A nanobody against an Agaricineae glutathione transferase

The starting design was a nanobody (VHH) modelled against a largely helical face of a glutathione transferase from Agaricineae.

Target sequence: MAYKRNDNVPSEGQELAQRILNPQGHPHSYPTLIMVLKIHGAATPCTQRVLSVLYEKAVPFELIRVDLATAEHKCGKHLENHPFGLCPFIDDDGFILYESRAIAQYIAMKYQDQGTQGLIPNDLKSYARFQQAASTETSYFNDLAGTVLMERIFKPMFLNIEGDQKLIEDSLSKLAANLDVYETILSKQKYLGGDEVTLADLYHLPCGTLLPAAGSDVIESRPNVARWFKELSSRKSWQATLAATSKL

Starting nanobody: EVQLVESGGGVVQPGGSLRLSCAASGFTFRRSILYWYRQAAGIERELIARIFHDGDTYYVDSVKGRFTISRDNSENTMYLQMNSLRAEDTGLYYCAALAANQKTLSVFDYWGQGTLVTVSS

In silico complex, binder last:
Amino acid sequence: MAYKRNDNVPSEGQELAQRILNPQGHPHSYPTLIMVLKIHGAATPCTQRVLSVLYEKAVPFELIRVDLATAEHKCGKHLENHPFGLCPFIDDDGFILYESRAIAQYIAMKYQDQGTQGLIPNDLKSYARFQQAASTETSYFNDLAGTVLMERIFKPMFLNIEGDQKLIEDSLSKLAANLDVYETILSKQKYLGGDEVTLADLYHLPCGTLLPAAGSDVIESRPNVARWFKELSSRKSWQATLAATSKL
Amino acid sequence: EVQLVESGGGVVQPGGSLRLSCAASGFTFRRSILYWYRQAAGIERELIARIFHDGDTYYVDSVKGRFTISRDNSENTMYLQMNSLRAEDTGLYYCAALAANQKTLSVFDYWGQGTLVTVSS
Repeated sequence: MAYKRNDNVPSEGQELAQRILNPQGHPHSYPTLIMVLKIHGAATPCTQRVLSVLYEKAVPFELIRVDLATAEHKCGKHLENHPFGLCPFIDDDGFILYESRAIAQYIAMKYQDQGTQGLIPNDLKSYARFQQAASTETSYFNDLAGTVLMERIFKPMFLNIEGDQKLIEDSLSKLAANLDVYETILSKQKYLGGDEVTLADLYHLPCGTLLPAAGSDVIESRPNVARWFKELSSRKSWQATLAATSKL
Repeated sequence: EVQLVESGGGVVQPGGSLRLSCAASGFTFRRSILYWYRQAAGIERELIARIFHDGDTYYVDSVKGRFTISRDNSENTMYLQMNSLRAEDTGLYYCAALAANQKTLSVFDYWGQGTLVTVSS
């Protein structure tokens, strides 16, 4: 029997979200006006980053496909909501927000009373360490990993352009050096911000998941980085994210 | 519909050889990244070989020098030549592909059903 990841991932996040929105779960509950958060996205790393947080927080949502092949993301209607012409953006009952990391924090704050707790720490020092870790992800991981993925996977597959081999090698060398620093940090604590998982950890999932496909073992070759990333990637929220975007 | 269909598995003595094939359809084969995975009983599926669209290859240490991955873009077929087989090579062998969906401009992984290789003394 062929394994198709998309066919075997349960929709537990959607079921959990429904139970949270209707906690009584009985037929005599009055209907409530359920304002379903809409996410406009595609099967891209930034859309996956937001979906993973929606699933972690058990938030009901509607995934509205943006048609990248017809350049819908570059058309005027889309540009009204995402002025850089990228994905994703959310529409939360008329509140429009783009930038996946900003959206993630909005979701974690709005739905702080449900799903995974502590994704944004409440006390000042833990919050500061979370923000340090989140900034670390953006500054030392995302740009380098994104460059490797762009040059090695996306350019060849979509543009039929060979990637820049020197840029790939330089980016991987710098990423490896930065992950040596991650290795030291993670040898001393379970997550990048401390002993509890935060959004800063989850931000690594989309690009980190694709790095092996780009021919890199920079995560797997470092014991504490590998342990950390394996735990993150095994989360039900991430598995649900992969399933949801594979259907786009 | 994307399909990956493995063939060529069977029973072989230690030291023997097998050639696995993976016939692919439903995606742009020449632009894809192709993989062979192996799953022994009771353990997680492991990557054993990978071949990029430009022919660049990777092998896990346990199969280096014994296994050769290749692709024939004109036949939409990937191969795994397995030489000097050992008992620990016994398992279910999967082909997999990372490929673009040009309509959605998205990248997806696809998997075959697997072909059984048994190396017995």

Numbering runs sequentially along each chain, not by an antibody scheme. The nanobody's CDR3 covered a hydrophobic patch formed by target Ile153, Phe154, Met157 and Phe158, and CDR1 also reached Met157. CDR2 lay against target Arg152 and the stretch from Pro212 to Gly215. All structures and effects described here were computed, and none was confirmed by experiment. Each mutant was built on the best nanobody so far, called the parent sequence.

1. F52T/L98F lowered computed binding and was dropped. Binder Phe52 had rested on target Arg152, Ala214 and Gly215, and binder Leu98 on target Ile153 and Met157. The mutant could not be placed reliably, so its contacts offered no explanation.

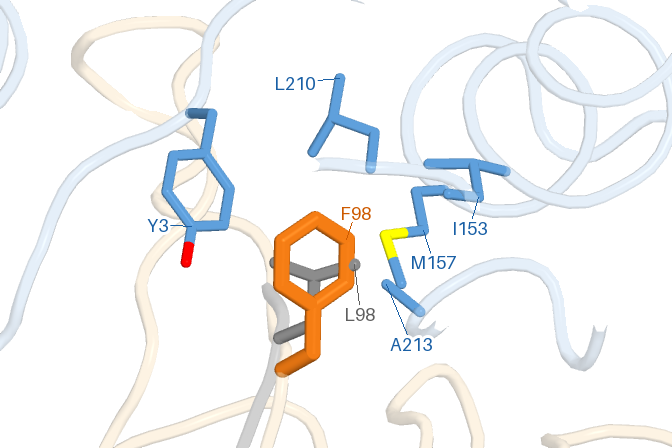
L98F near target Ile153, Met157, Leu210 and Ala213, with the old side chain gray, the new one orange and target residues blue. Throughout, dashed lines are the polar contacts of just the one model drawn; the discussion ignores those that don't recur across predictions.

2. L105F/V107L strengthened predicted binding and became the parent sequence. In CDR3, Phe105 kept target Leu68 and Phe158 and exchanged Ala69 for Met1. Binder Leu107 retained valine's contacts, added target Ile153 and formed a backbone-to-backbone hydrogen bond with target Lys4. The larger side chains may have covered the hydrophobic patch more fully, though neither mutation was tested alone.

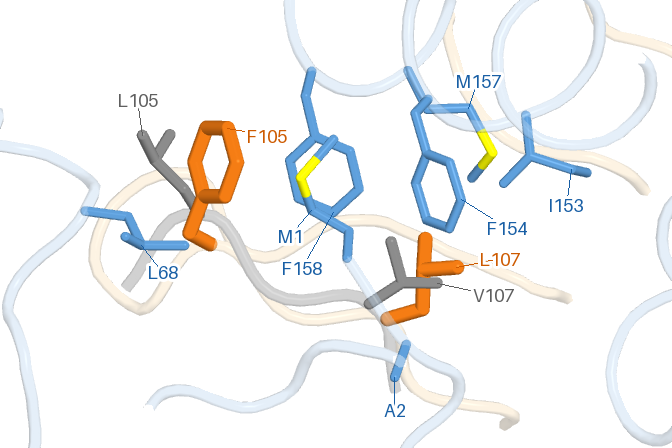
L105F/V107L with target Leu68, Ile153, Phe154, Met157 and Phe158.

3. F52L left computed binding about the same and was not kept. In CDR2, leucine still touched target Arg152 but lost Ala214 and Gly215. Contacts gained elsewhere, including a hydrogen bond from binder Arg50 to the backbone of target Pro212, may have compensated. The aromatic ring appeared dispensable.

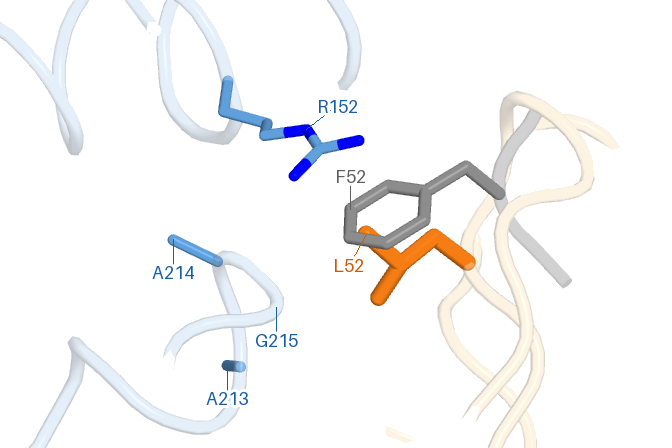
F52L beside target Arg152, Ala214 and Gly215.

4. F52L/D56L/T104R was a better predicted binder, and all three mutations were carried forward. Binder Leu52 held the same contacts as phenylalanine, while Leu56 gave up a salt bridge to target Arg152. In CDR3, Thr104 had only grazed the target, whereas Arg104 hydrogen-bonded to the backbone of target Lys247 and Leu248, despite the like charge of target Arg65 nearby. Since F52L alone was neutral, the gain probably required one or both of the other mutations.

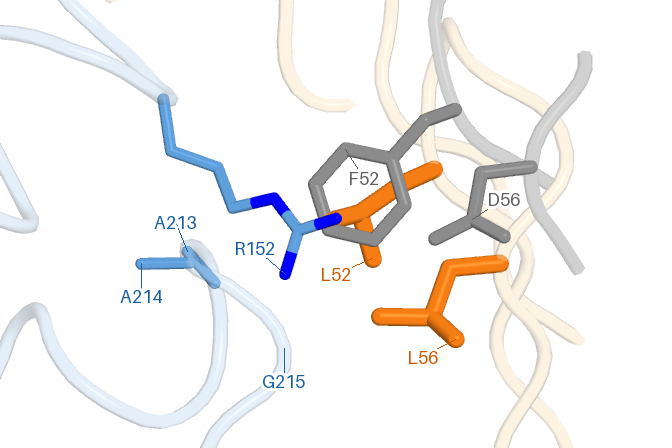
F52L/D56L beside target Arg152, Ala214 and Gly215.

5. With R50G/S106D, computed binding went down, and the parent sequence stood. Glycine removed the hydrogen bond and packing between binder Arg50 and target Pro212. In CDR3, Asp106 replaced a scarcely engaged serine and formed a salt bridge with target Lys4. That apparently could not offset the losses, which included the salt bridge from binder Asp54 to target Arg152.

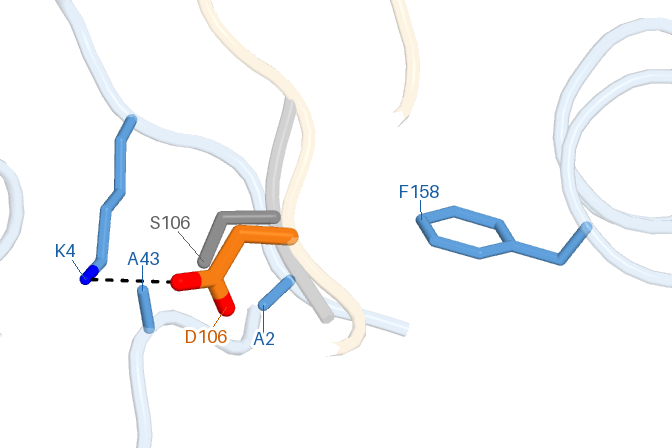
S106D with target Ala2, Lys4, Ala43 and Phe158.

6. R31V/L107W made predicted binding far weaker and was discarded. Arg31 in CDR1 had touched target Asn160, and binder Leu107 had sat against target Met157 and Phe158. Tryptophan may have been too bulky there, but no dependable pose emerged to distinguish that from the loss of arginine.

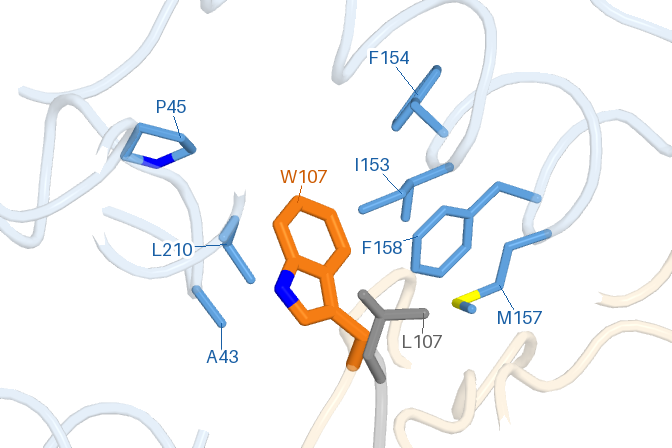
L107W among target Ile153, Phe154, Met157 and Phe158.

7. R104S/L107I/D109L was a poorer predicted binder and was set aside. Binder Ser104 lost the hydrogen bonds to the target's C-terminus, and binder Leu109 lost aspartate's bonds to target Tyr3 and Asn6. Binder Ile107 touched more of the hydrophobic patch but lacked the backbone bond to target Lys4. The lost polar contacts plausibly outweighed the added packing.

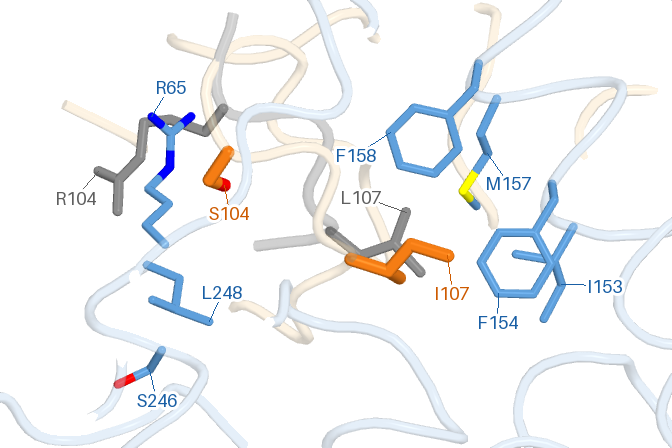
R104S/L107I with target Arg65, Met157, Phe158 and Leu248.

8. Computed binding fell sharply with I33R/Y35N, which was not kept. In CDR1, Ile33 had lain against target Met157 and Ala213, with Tyr35 just brushing the latter. The mutant had no trustworthy placement, so a poor fit between arginine's charge and these nonpolar neighbours remained only a possibility.

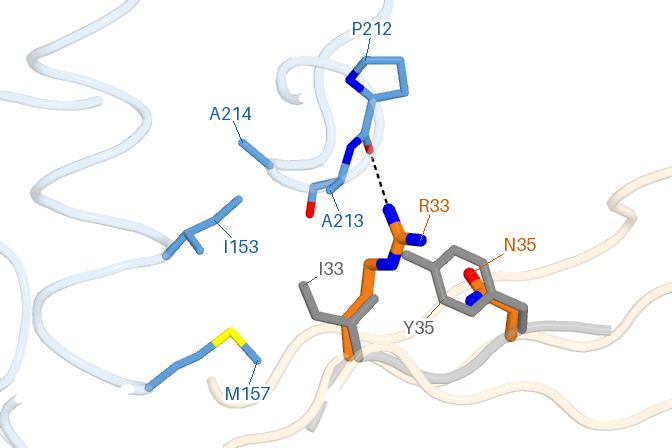
I33R/Y35N near target Met157, Pro212 and Ala213.

9. R50V/D54E weakened predicted binding, leaving the parent sequence unchanged. Binder Val50 lost the hydrogen bond to target Pro212. Binder Glu54 kept the negative charge but not the salt bridge to target Arg152, suggesting that side-chain length mattered. The same two links had disappeared in mutant 5.

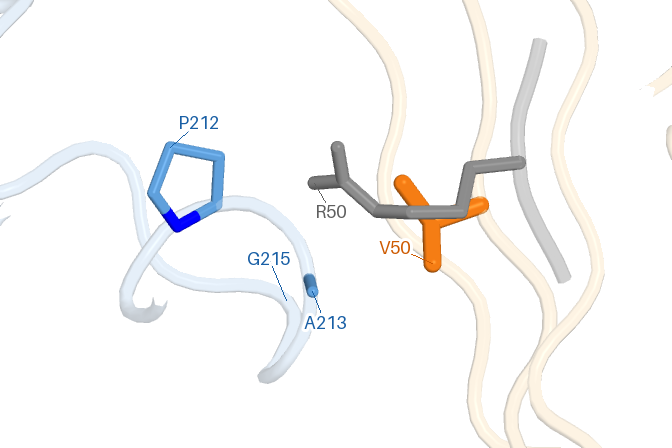
R50V beside target Pro212, Ala213 and Gly215.

10. L52F/L107V/F108Y reduced computed binding and was dropped. Binder Phe52 matched leucine's contacts, while Val107 gained target Ile153 and Phe154 but lost the backbone bond to Lys4. The ring at binder position 108 left target Lys4 for Ser246 and a hydrogen bond to the Leu248 backbone. The whole pose shifted, obscuring each mutation's part.

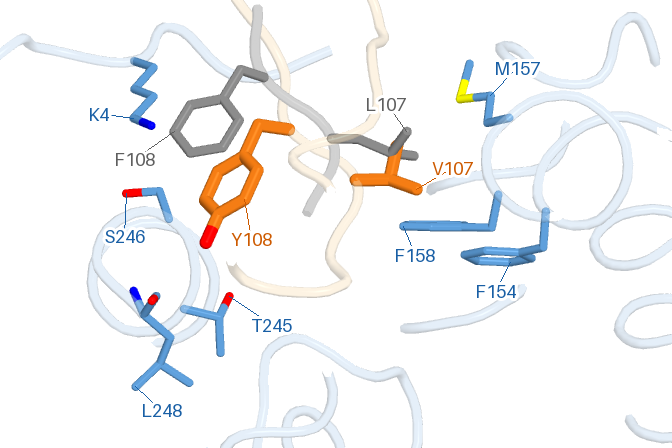
L107V/F108Y with target Lys4, Phe154, Ser246 and Leu248.

11. L98F/F108Y raised computed binding and became the parent sequence. Binder Leu98 had touched target Tyr3, whereas Phe98 settled against target Leu210 and Ala213. Binder Tyr108 gave up target Lys4 and only skimmed Ser246 and Leu248. Phe98's nonpolar packing was the likelier contributor, though it was not isolated. Both mutations had appeared in poorer mutants, so the surrounding sequence seemed to matter.

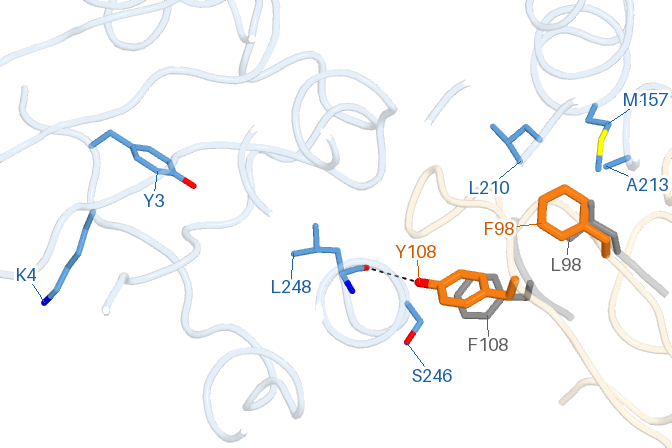
L98F/F108Y with target Leu210, Ala213, Ser246 and Leu248.

12. Predicted binding was weaker with R31S/Q102V/S106L, and it was not retained. Binder Ser31 lost target Asn160. Binder Val102 lost glutamine's hydrogen bond to the backbone of target Phe158 and made little contact in return. New packing between binder Leu106 and target Ala43 apparently did not make up the difference.

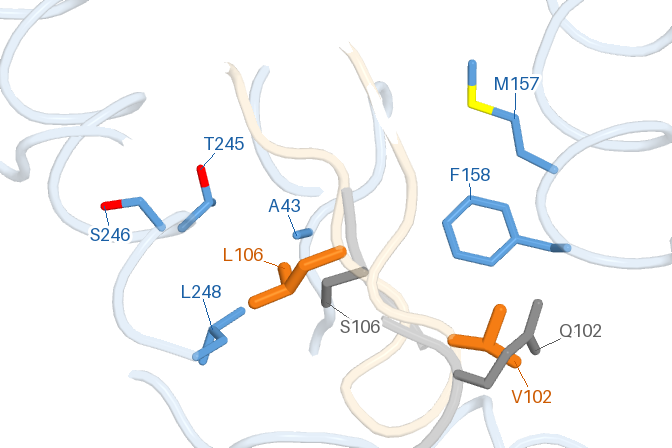
Q102V/S106L near target Ala43, Met157 and Phe158.

13. Q102L gave a better predicted binder and was carried forward. This CDR3 position traded its hydrogen bond to the backbone of target Phe158 for packing against that residue. Hydrophobic contact seemed to suit the site, with leucine reaching where the shorter valine of mutant 12 hardly had.

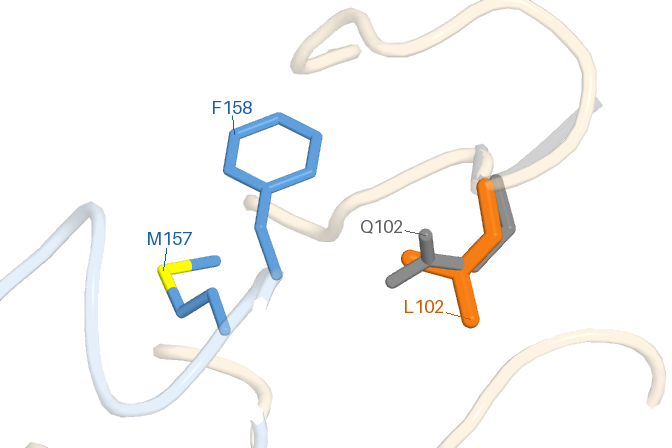
Q102L beside target Met157 and Phe158.

14. With L107F, computed binding went down, so leucine stayed. The ring added target Ile153 and Phe154 to the existing Met157 and Phe158 contacts. However, hydrogen bonds from binder Arg31 to target Asn160 and from binder Arg104 to target Arg65 disappeared. The extra bulk may have nudged the surrounding loops out of position.

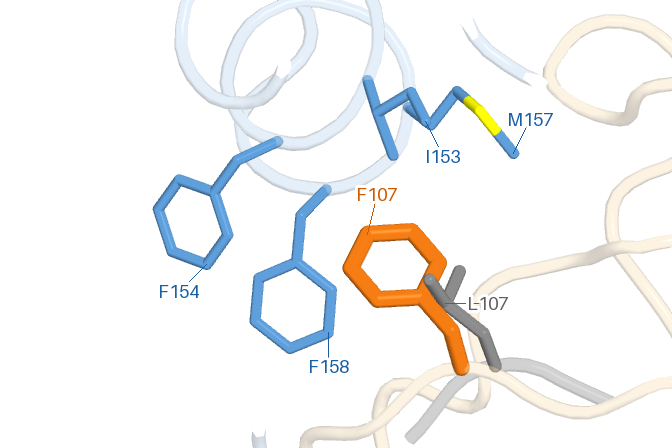
L107F among target Ile153, Phe154, Met157 and Phe158.

15. A99M/N101I was a far poorer predicted binder and was discarded. In CDR3, Ala99 and Asn101 had made only glancing contact with target Met157 and Phe158, respectively, and the mutant yielded no reliable pose. The contacts did not explain the drop, although these residues may have supported the loop's shape.

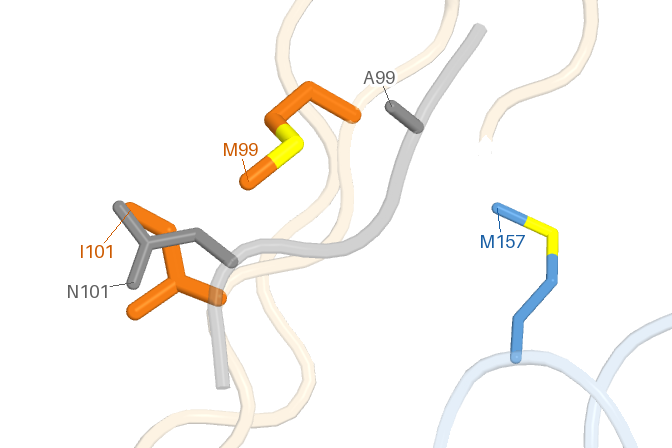
A99M/N101I near target Met157.

Mutant 13 was the best design overall, carrying F52L/D56L/L98F/Q102L/T104R/L105F/V107L/F108Y. Its predicted binding was far stronger than the starting design's, and its interface was modelled with moderate confidence.

Final nanobody: EVQLVESGGGVVQPGGSLRLSCAASGFTFRRSILYWYRQAAGIERELIARILHDGLTYYVDSVKGRFTISRDNSENTMYLQMNSLRAEDTGLYYCAAFAANLKRFSLYDYWGQGTLVTVSS

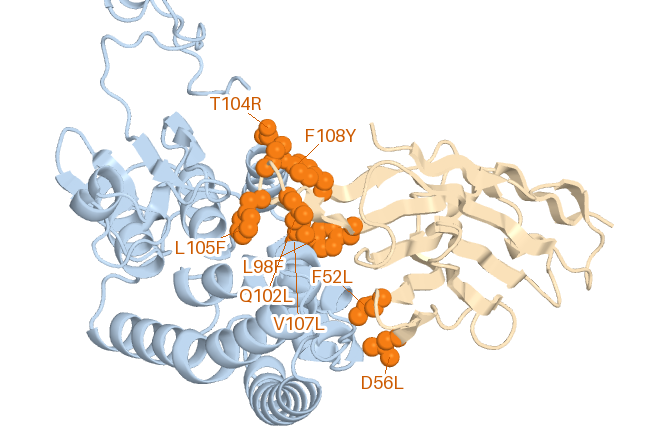
The final complex, with the target pale blue, the binder pale orange and side chains that differ from the start as orange spheres.

The predictions favored a hydrophobic CDR3 over target Met157 and Phe158, built from binder Leu102, Phe105 and Leu107, with Phe98 against target Leu210 and Ala213. Single mutations gave the clearest evidence: leucine outperformed glutamine at 102 and phenylalanine at 107, while position 52 accepted leucine or phenylalanine. Around this core, the favored designs kept polar links from binder Arg31 to target Asn160, Arg50 to the target's Pro212 backbone, Asp54 to target Arg152, and Arg104 to the target's C-terminal backbone, although these positions were only changed in combinations. The predictions argued against removing those links or placing an aromatic ring at 107. More tentatively, they disfavored charged or small polar replacements at 33 and 35, and larger hydrophobic residues at 99 and 101.